Nanobody substitutions against a Desulfobotulus CoA-binding protein

A lysine on one helix of the target, a CoA-binding domain-containing protein from Desulfobotulus, stood out at the site, offering both a charged tip and a long nonpolar stem. Beside it lay a tyrosine and two alanines, with acidic residues farther out.

Target sequence: MGKGRILKSDGDIQLALKNAKTIAVLGMSPKEERDSNRVGKYMMAAGYDLIPVNPAKGEILGLAVQEKIEDLEPGSVDILDVFRKSEDVAGHVDGAIALKPKLVWMQLGVENMEAAERLMEAGIDVIMDKCIKVEHARLVV

Starting nanobody: QVQLQESGGGLVQAGGSLRLSCAASGSIFKNYVAGWYRQAPGKQREFVAISSRSRTLYAGSVKGRFTISRDNAKNTVYLQMNSLEPEDTAVYYCNVFDIRGFYWGQGTQVTVSA

Structure prediction before any mutation:
């Protein structure tokens, strides 16, 4: 049983994207102009099943919004896609470990090495400071 | 590059039906996502329905009454609206997006009278 890694090579990132089916989007906004909404729409068009996570109740794109990642069934998510400020990521690490995604993806401008080290110690791969839409368009399409 | 043209709006009495059409011109990737949104006076634009290759999703307020569909041969997206209520009165916008862009139509007015 090995530790997780920070995925940096194009091959590792490509494989993670091609093998994933379900993406939980932590911090997904219902507002059409926000990056988390636009990126979510892109990933839906790319064929992924999305789970929006946002403290507000309701729906985003007809999908029921989950209040927090702790409400998701462990093992049900391949990628946890994080739209949170870098300083706020640490507050989600315990929930992410309990969720057991294969990969935690911190979006562009989101980077937290202490959180990444805790995730890797728990066997979860990490990507930081990259836009999942940009990497998918570059590596998979 | 992609232009969207909505049609089929109009005035209808409560309980009635309308079918909206959205014709897309230009090049769109095969795996595009199509949707309908609406904006009532004084309100923010809200999601109505979305159709991707694998999924069709509806706002809770229209589920069971509205049906999104599409004809890929004609590059046309439809919204069948049944059991219309005055609360459905709004400008309805077609939206199409793919991995390269987001495209909006100009909107078509739907007015449902009591």
């Amino acid at each position: 049983m090995g530790k997780g890694r920070i995925l940096k090579s194009d091959g590792d990132i490509q494989l993670a994207l091609k093998n994933a089916k379900t993406i939980a989007v932590l911090g997904m906004s219902p507002k059409e102009e926000r990056d988390s909404n636009r990126v979510g729409k892109y990933m839906m068009a790319a064929g992924y099943d999305l789970i929006p996570v946002n403290p507000a109740k309701g729906e985003i794109l007809g999908l029921a919004v989950q209040e927090k990642i702790e409400d998701l069934e462990p093992g049900s998510v391949d990628i946890l896609d994080v739209f949170r400020k870098s300083e706020d990521v640490a507050g989600h690490v315990d929930g992410a470990i309990a969720l057991k995604p294969k990969l935690v993806w911190m979006q562009l401008g989101v980077e937290n090495m202490e959180a990444a080290e805790r995730l890797m110690e728990a066997g979860i791969d990490v990507i930081m400071d990259k836009c999942i839409k940009v990497e998918h368009a570059r590596l998979v399409v | 590059q992609v232009q969207l043209q909505e049609s089929g709006g109009g005035l209808v009495q409560a309980g009635g039906s309308l079918r909206l059409s959205c014709a897309a011109s230009g090049s769109i990737f095969k795996n595009y996502v199509a949707g309908w949104y609406r904006q009532a006076p004084g309100k923010q634009r809200e999601f109505v329905a979305i159709s991707s290759r694998s999924r069709t999703l509806y706002a809770g307020s229209v589920k069971g009454r509205f049906t999104i569909s599409r004809d890929n041969a004609k590059n046309t997206v439809y919204l069948q609206m049944n059991s219309l209520e005055p609360e459905d009165t709004a400008v309805y916008y077609c939206n199409v997006f793919d991995i390269r862009g987001f495209y909006w139509g100009q909107g078509t007015q739907v007015t449902v009278s009591a």

All structures were modelled, and every binding outcome is a prediction from those models, not a measurement. Numbering runs sequentially along each chain, with no antibody scheme. Each mutant was made from the best nanobody so far, called the parent sequence.

R55G removed a CDR2 arginine that formed a salt bridge with target D49. The predicted result was a loss of binding relative to the parent sequence. The mutant had no reliable pose, but glycine cannot pair with aspartate, so the missing charge was a plausible cause.

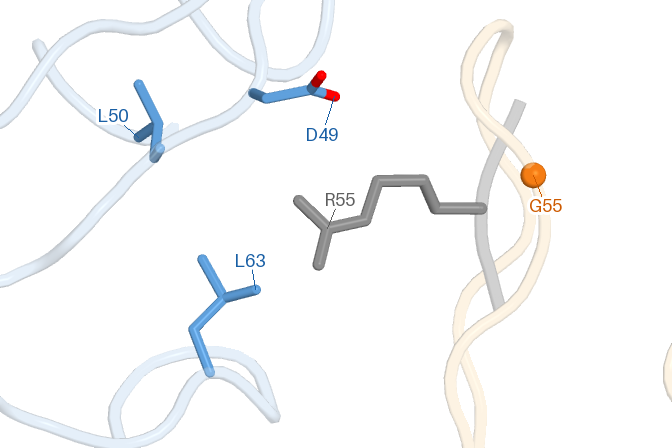
R55G near target D49, L50 and L63, with the old side chain gray, the new one orange and target residues blue. Dashes in these pictures mark polar contacts in a single prediction; the description keeps to bonds found in a majority of the models.

R55Y and F97Y replaced the same arginine and a CDR3 phenylalanine that lay against target K41 and A45. Predicted recognition of the target was poorer than in the parent sequence. The model settled on no clear placement, and the effects of losing a charge and adding a hydroxyl could not be separated.

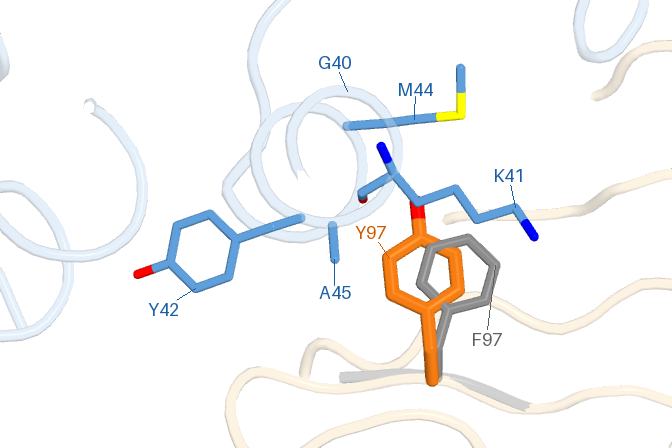
F97Y, overlaid on the parent pose, with target K41, Y42 and A45.

L57A shortened a CDR2 leucine resting on target L63, while I99Y enlarged a CDR3 isoleucine touching target Y42 and V141. With this pair, predicted binding weakened. The pose was again uncertain, so either lost packing at 57 or crowding at 99 might have been responsible.

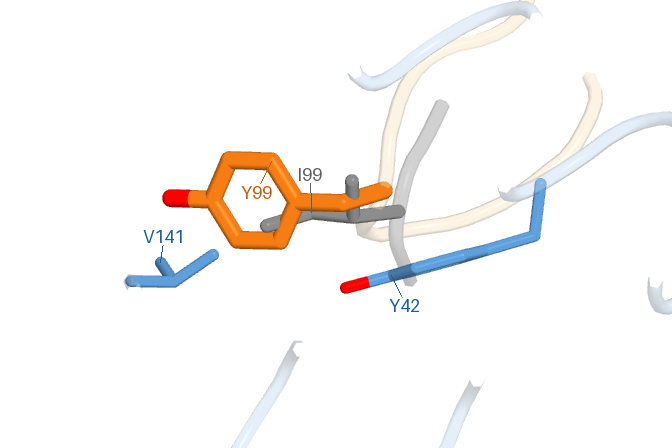
I99Y beside target Y42 and V141.

V33F, S54T and L57Y came together. Binder V33, in CDR1, had touched target A45, S54 had no stable partner, and L57 had touched target L63. Benchmarked against the parent sequence, the mutant ranked higher for predicted binding, and all three substitutions were kept. F33 stayed on target A45 and T54 still lacked a partner, while Y57 packed against target M44 and hydrogen-bonded to its backbone. Tyrosine's combination of ring and hydroxyl may have helped, though no substitution was isolated.

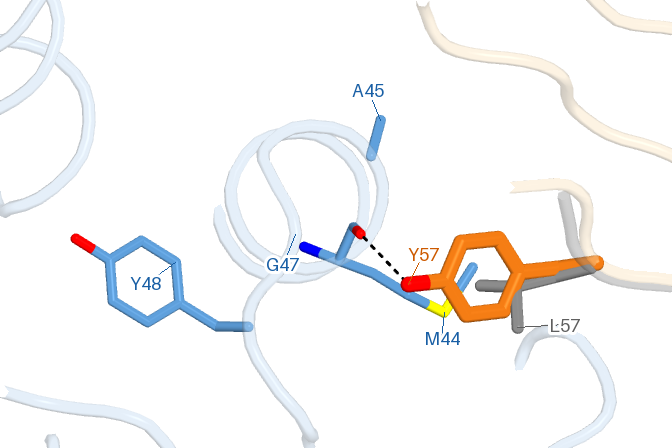
L57Y near target M44, A45 and G47, with the old binder overlaid on the new pose.

Y58M changed a CDR2 residue that only grazed target G62, and F97Y changed the ring on target K41 and A45. Binding was examined for the pair, and the prediction was a loss relative to the parent sequence. M58 still grazed target G62, but Y97 held no consistent contact. That cast suspicion on position 97 without clearing Y58M.

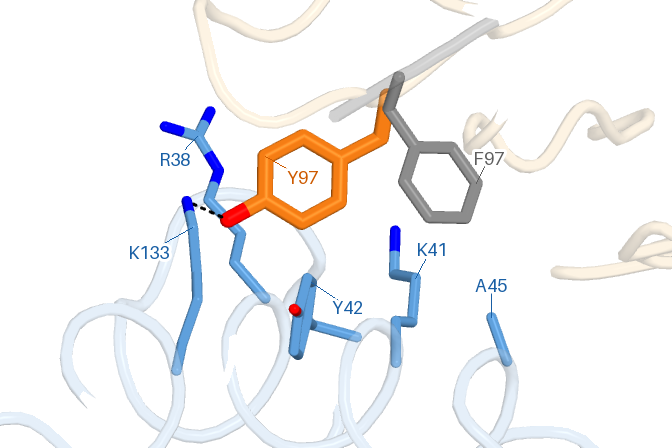
F97Y among target R38, K41, Y42, A45 and K133.

I99A trimmed an isoleucine that, in the current parent, leaned on target K133. Predicted recognition improved, and this mutant became the parent sequence. A99 packed against target Y42 and hydrogen-bonded through its backbone to target K133. Binder Y37 also gained packing on target K41, and binder N95 a hydrogen bond to it. The smaller side chain probably let CDR3 settle closer to the helices.

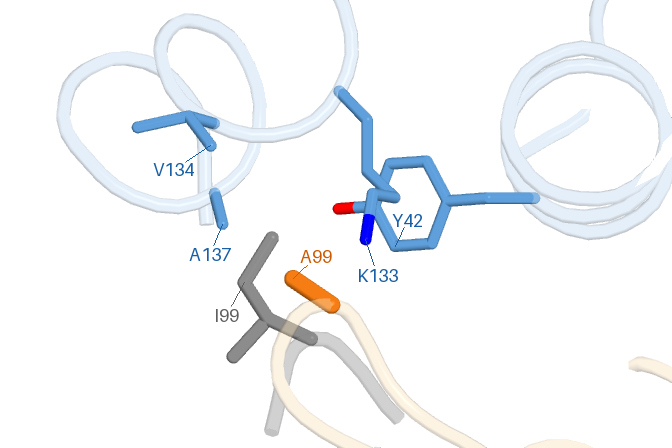
I99A with target Y42, K133, V134 and A137.

F97W enlarged the ring lying on target K41 and A45. With this substitution, predicted binding weakened sharply. W97 retained both partners, but binder F33 lost its packing on target Y42, and binder A99 its backbone bond to target K133. The bulkier indole seemed to keep its own place at the expense of its neighbours.

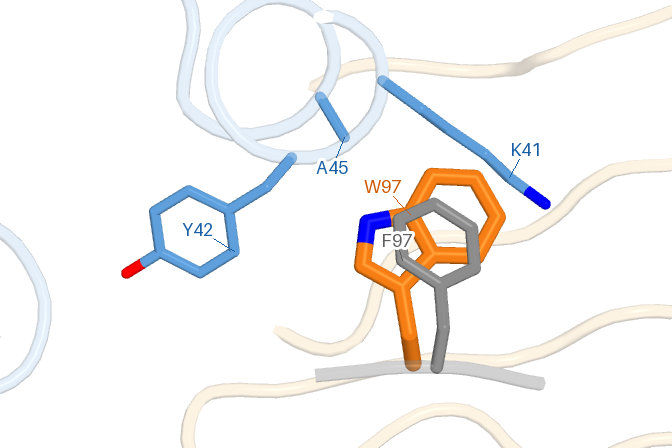
F97W against target K41, Y42 and A45.

S52W replaced a CDR2 serine that touched target A45 and hydrogen-bonded to its backbone. The mutant ranked far below the parent sequence for predicted binding. The nanobody adopted a different pose, with W52 against target R38 and K133. The original spot beside target A45 was probably too tight for tryptophan.

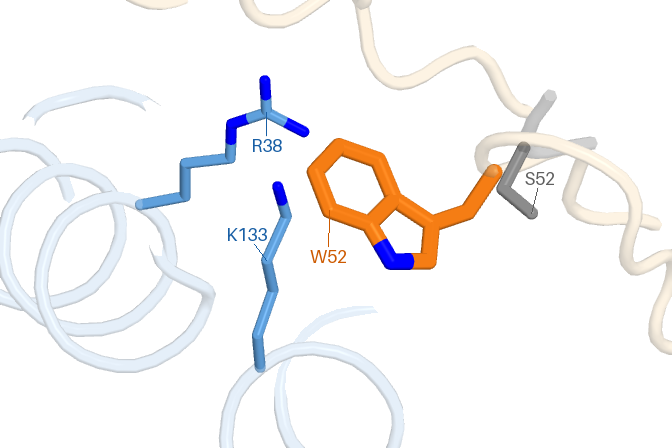
S52W near target R38 and K133, with the old binder overlaid on the new pose.

Y57M exchanged the tyrosine that packed on target M44 and bonded to its backbone. The computed result was a loss of binding relative to the parent sequence. M57 packed against target M44 and L63 but made no hydrogen bond. Binder Y37 gained contact with target E32, and binder R55 a bond to the backbone of target Y48, yet these did not compensate. This suggested that nonpolar packing alone was not enough at 57.

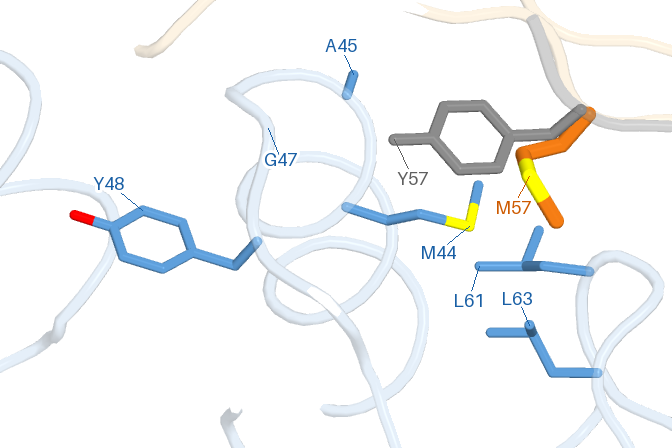
Y57M with target M44, A45, L61 and L63.

F33Y added a hydroxyl to a ring touching target Y42, A45 and A46. It came with R55K, at the arginine that paired with target D49 and bonded to the backbone of target G47. Predicted recognition was much poorer than in the parent sequence. Y33 kept only target A45, K55 kept the salt bridge without the backbone bond, and binder A99 lost its bond to target K133. Either a hydroxyl on a nonpolar patch or lysine's more limited hydrogen bonding could have contributed.

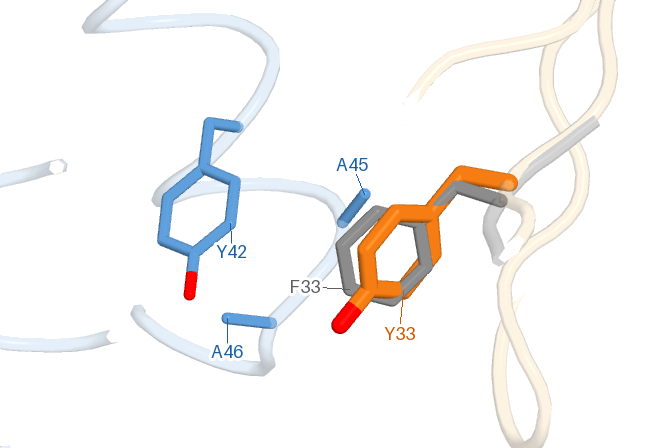
F33Y beside target Y42, A45 and A46.

D98N neutralized a CDR3 aspartate that only brushed target Y42. With it, predicted binding improved, and the substitution was carried forward. N98 still only brushed that tyrosine, while binder Y37 gained packing on target E32. The local contacts did not explain the gain.

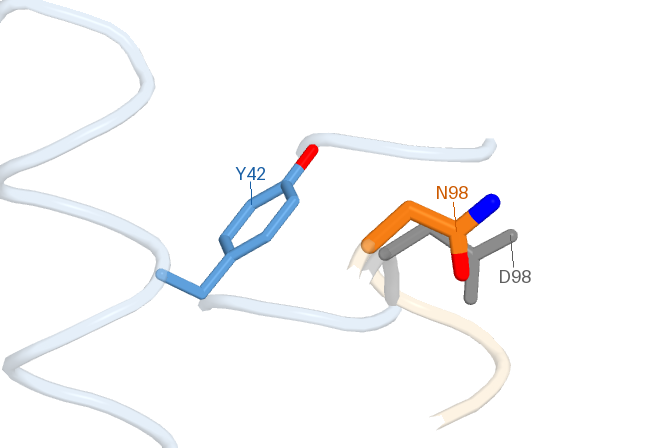
D98N near target Y42.

N31L, F97W and A99P were combined. Binder N31, in CDR1, had no regular partner, F97 lay on target K41 and A45, and A99 touched target Y42 and bonded through its backbone to target K133. Against the parent sequence, the mutant ranked far lower for predicted binding. No dependable pose emerged. F97W had already been costly alone, and proline may have constrained the loop, but the share of each substitution was unknown.

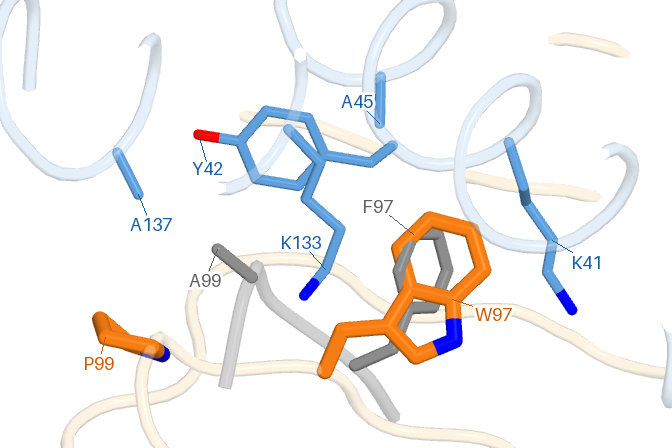
F97W and A99P with target K41, Y42, A45 and K133.

F97Y was then made alone, again altering the ring on target K41 and A45. The predicted result was a large loss of binding relative to the parent sequence. Y97 left both residues and only skimmed target Y42. Taken with F97W, this suggested a snug nonpolar site that accommodated neither a hydroxyl nor a larger ring.

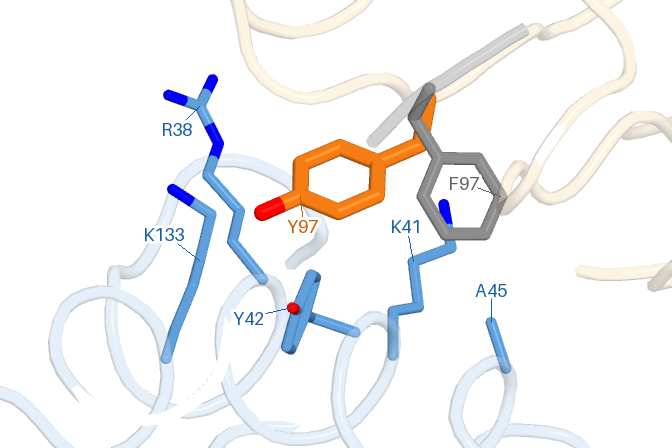
F97Y with target K41, Y42, A45 and K133.

S52G removed the serine side chain resting on target A45, and R100Y replaced a CDR3 arginine with no lasting contact. Predicted recognition improved over the parent sequence, and both were kept. G52 made little contact with target A45, but neighbouring binder R53 now formed a backbone-to-backbone hydrogen bond with it, and also packed on target A46 and bonded to its backbone. Y100 packed against target A137. Glycine may have let CDR2 approach the helix while tyrosine added nonpolar contact, though neither was tested alone.

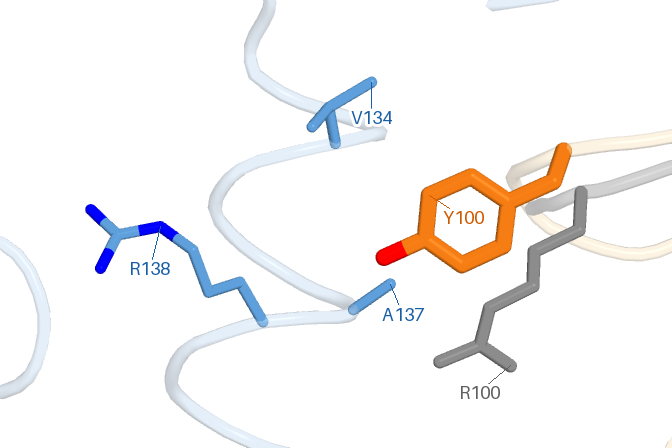
R100Y beside target V134, A137 and R138.

G52I put a branched side chain where glycine had skimmed target A45, and R55Y replaced the arginine holding target D49 and the G47 backbone. With these, predicted binding weakened greatly. The pose shifted, leaving I52 on target K133 and Y55 without a stable partner. Bulk at 52 and loss of arginine at 55 each echoed earlier losses, so both may have mattered.

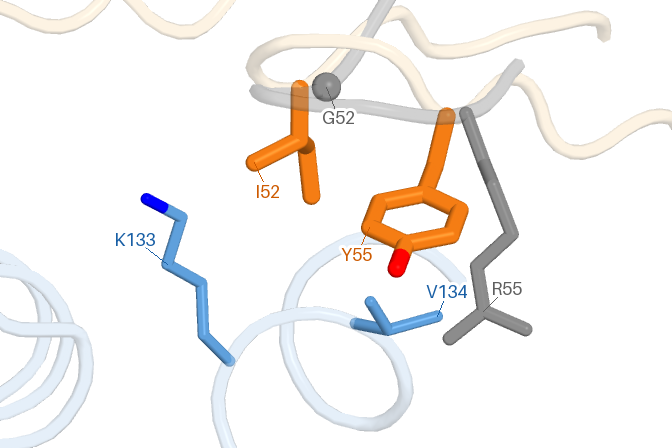
R55Y and G52I, with target K133 and V134 drawn and the old binder overlaid on the new pose.

A99Q lengthened the alanine that touched target Y42 and K133 and bonded to the latter, while F102D replaced a CDR3 ring lying on target R38. The mutant ranked about equally with the parent sequence for predicted binding and was not kept. Q99 packed on target Y42 and A137 without the backbone bond, and D102 formed a salt bridge with target K41. Binder Y37 lost target E32, and binder Y100 lost target A137. The new charge pair may have roughly offset the lost contacts.

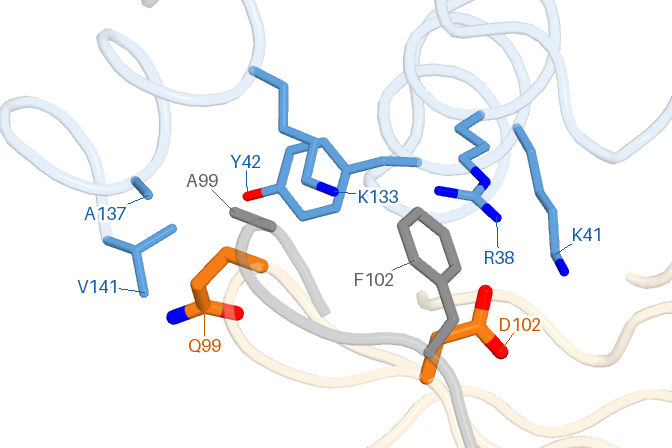
A99Q and F102D with target R38, K41, Y42, K133 and A137.

The best design carried V33F, S52G, S54T, L57Y, D98N, I99A and R100Y. Its modelled interface was confident, and its predicted binding was far better than that of the start.

Final nanobody: QVQLQESGGGLVQAGGSLRLSCAASGSIFKNYFAGWYRQAPGKQREFVAISGRTRTYYAGSVKGRFTISRDNAKNTVYLQMNSLEPEDTAVYYCNVFNAYGFYWGQGTQVTVSA

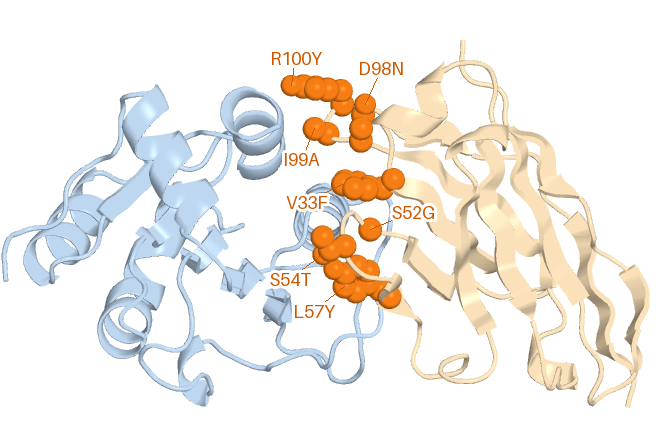
The final complex, with the target pale blue, the binder pale orange and side chains differing from the start as orange spheres.

Overall, the predictions favored a close fit along the target helix from K41 to A46. They preferred phenylalanine at binder 97, against target K41 and A45, and tyrosine at 57, where it could both pack on target M44 and bond to its backbone. Arginine was preferred at 55, reaching target D49 and the G47 backbone. Small residues suited 52, beside the R53 backbone contact, and 99, where alanine accompanied a bond to target K133. Asparagine was favored over aspartate at 98, for unclear reasons. F33 on target Y42, A45 and A46, and Y100 on target A137, had support only from combined substitutions.

Several unchanged binder residues completed the modelled interface. Y37 and N95 hydrogen-bonded to target K41 while I50 packed on it, R45 and W104 met target E32, F102 lay on target R38, and F47 and G60 held the target loop at L61 and E59. The predictions argued against tyrosine or tryptophan at 97, bulk at 52, methionine at 57 and giving up the arginine at 55.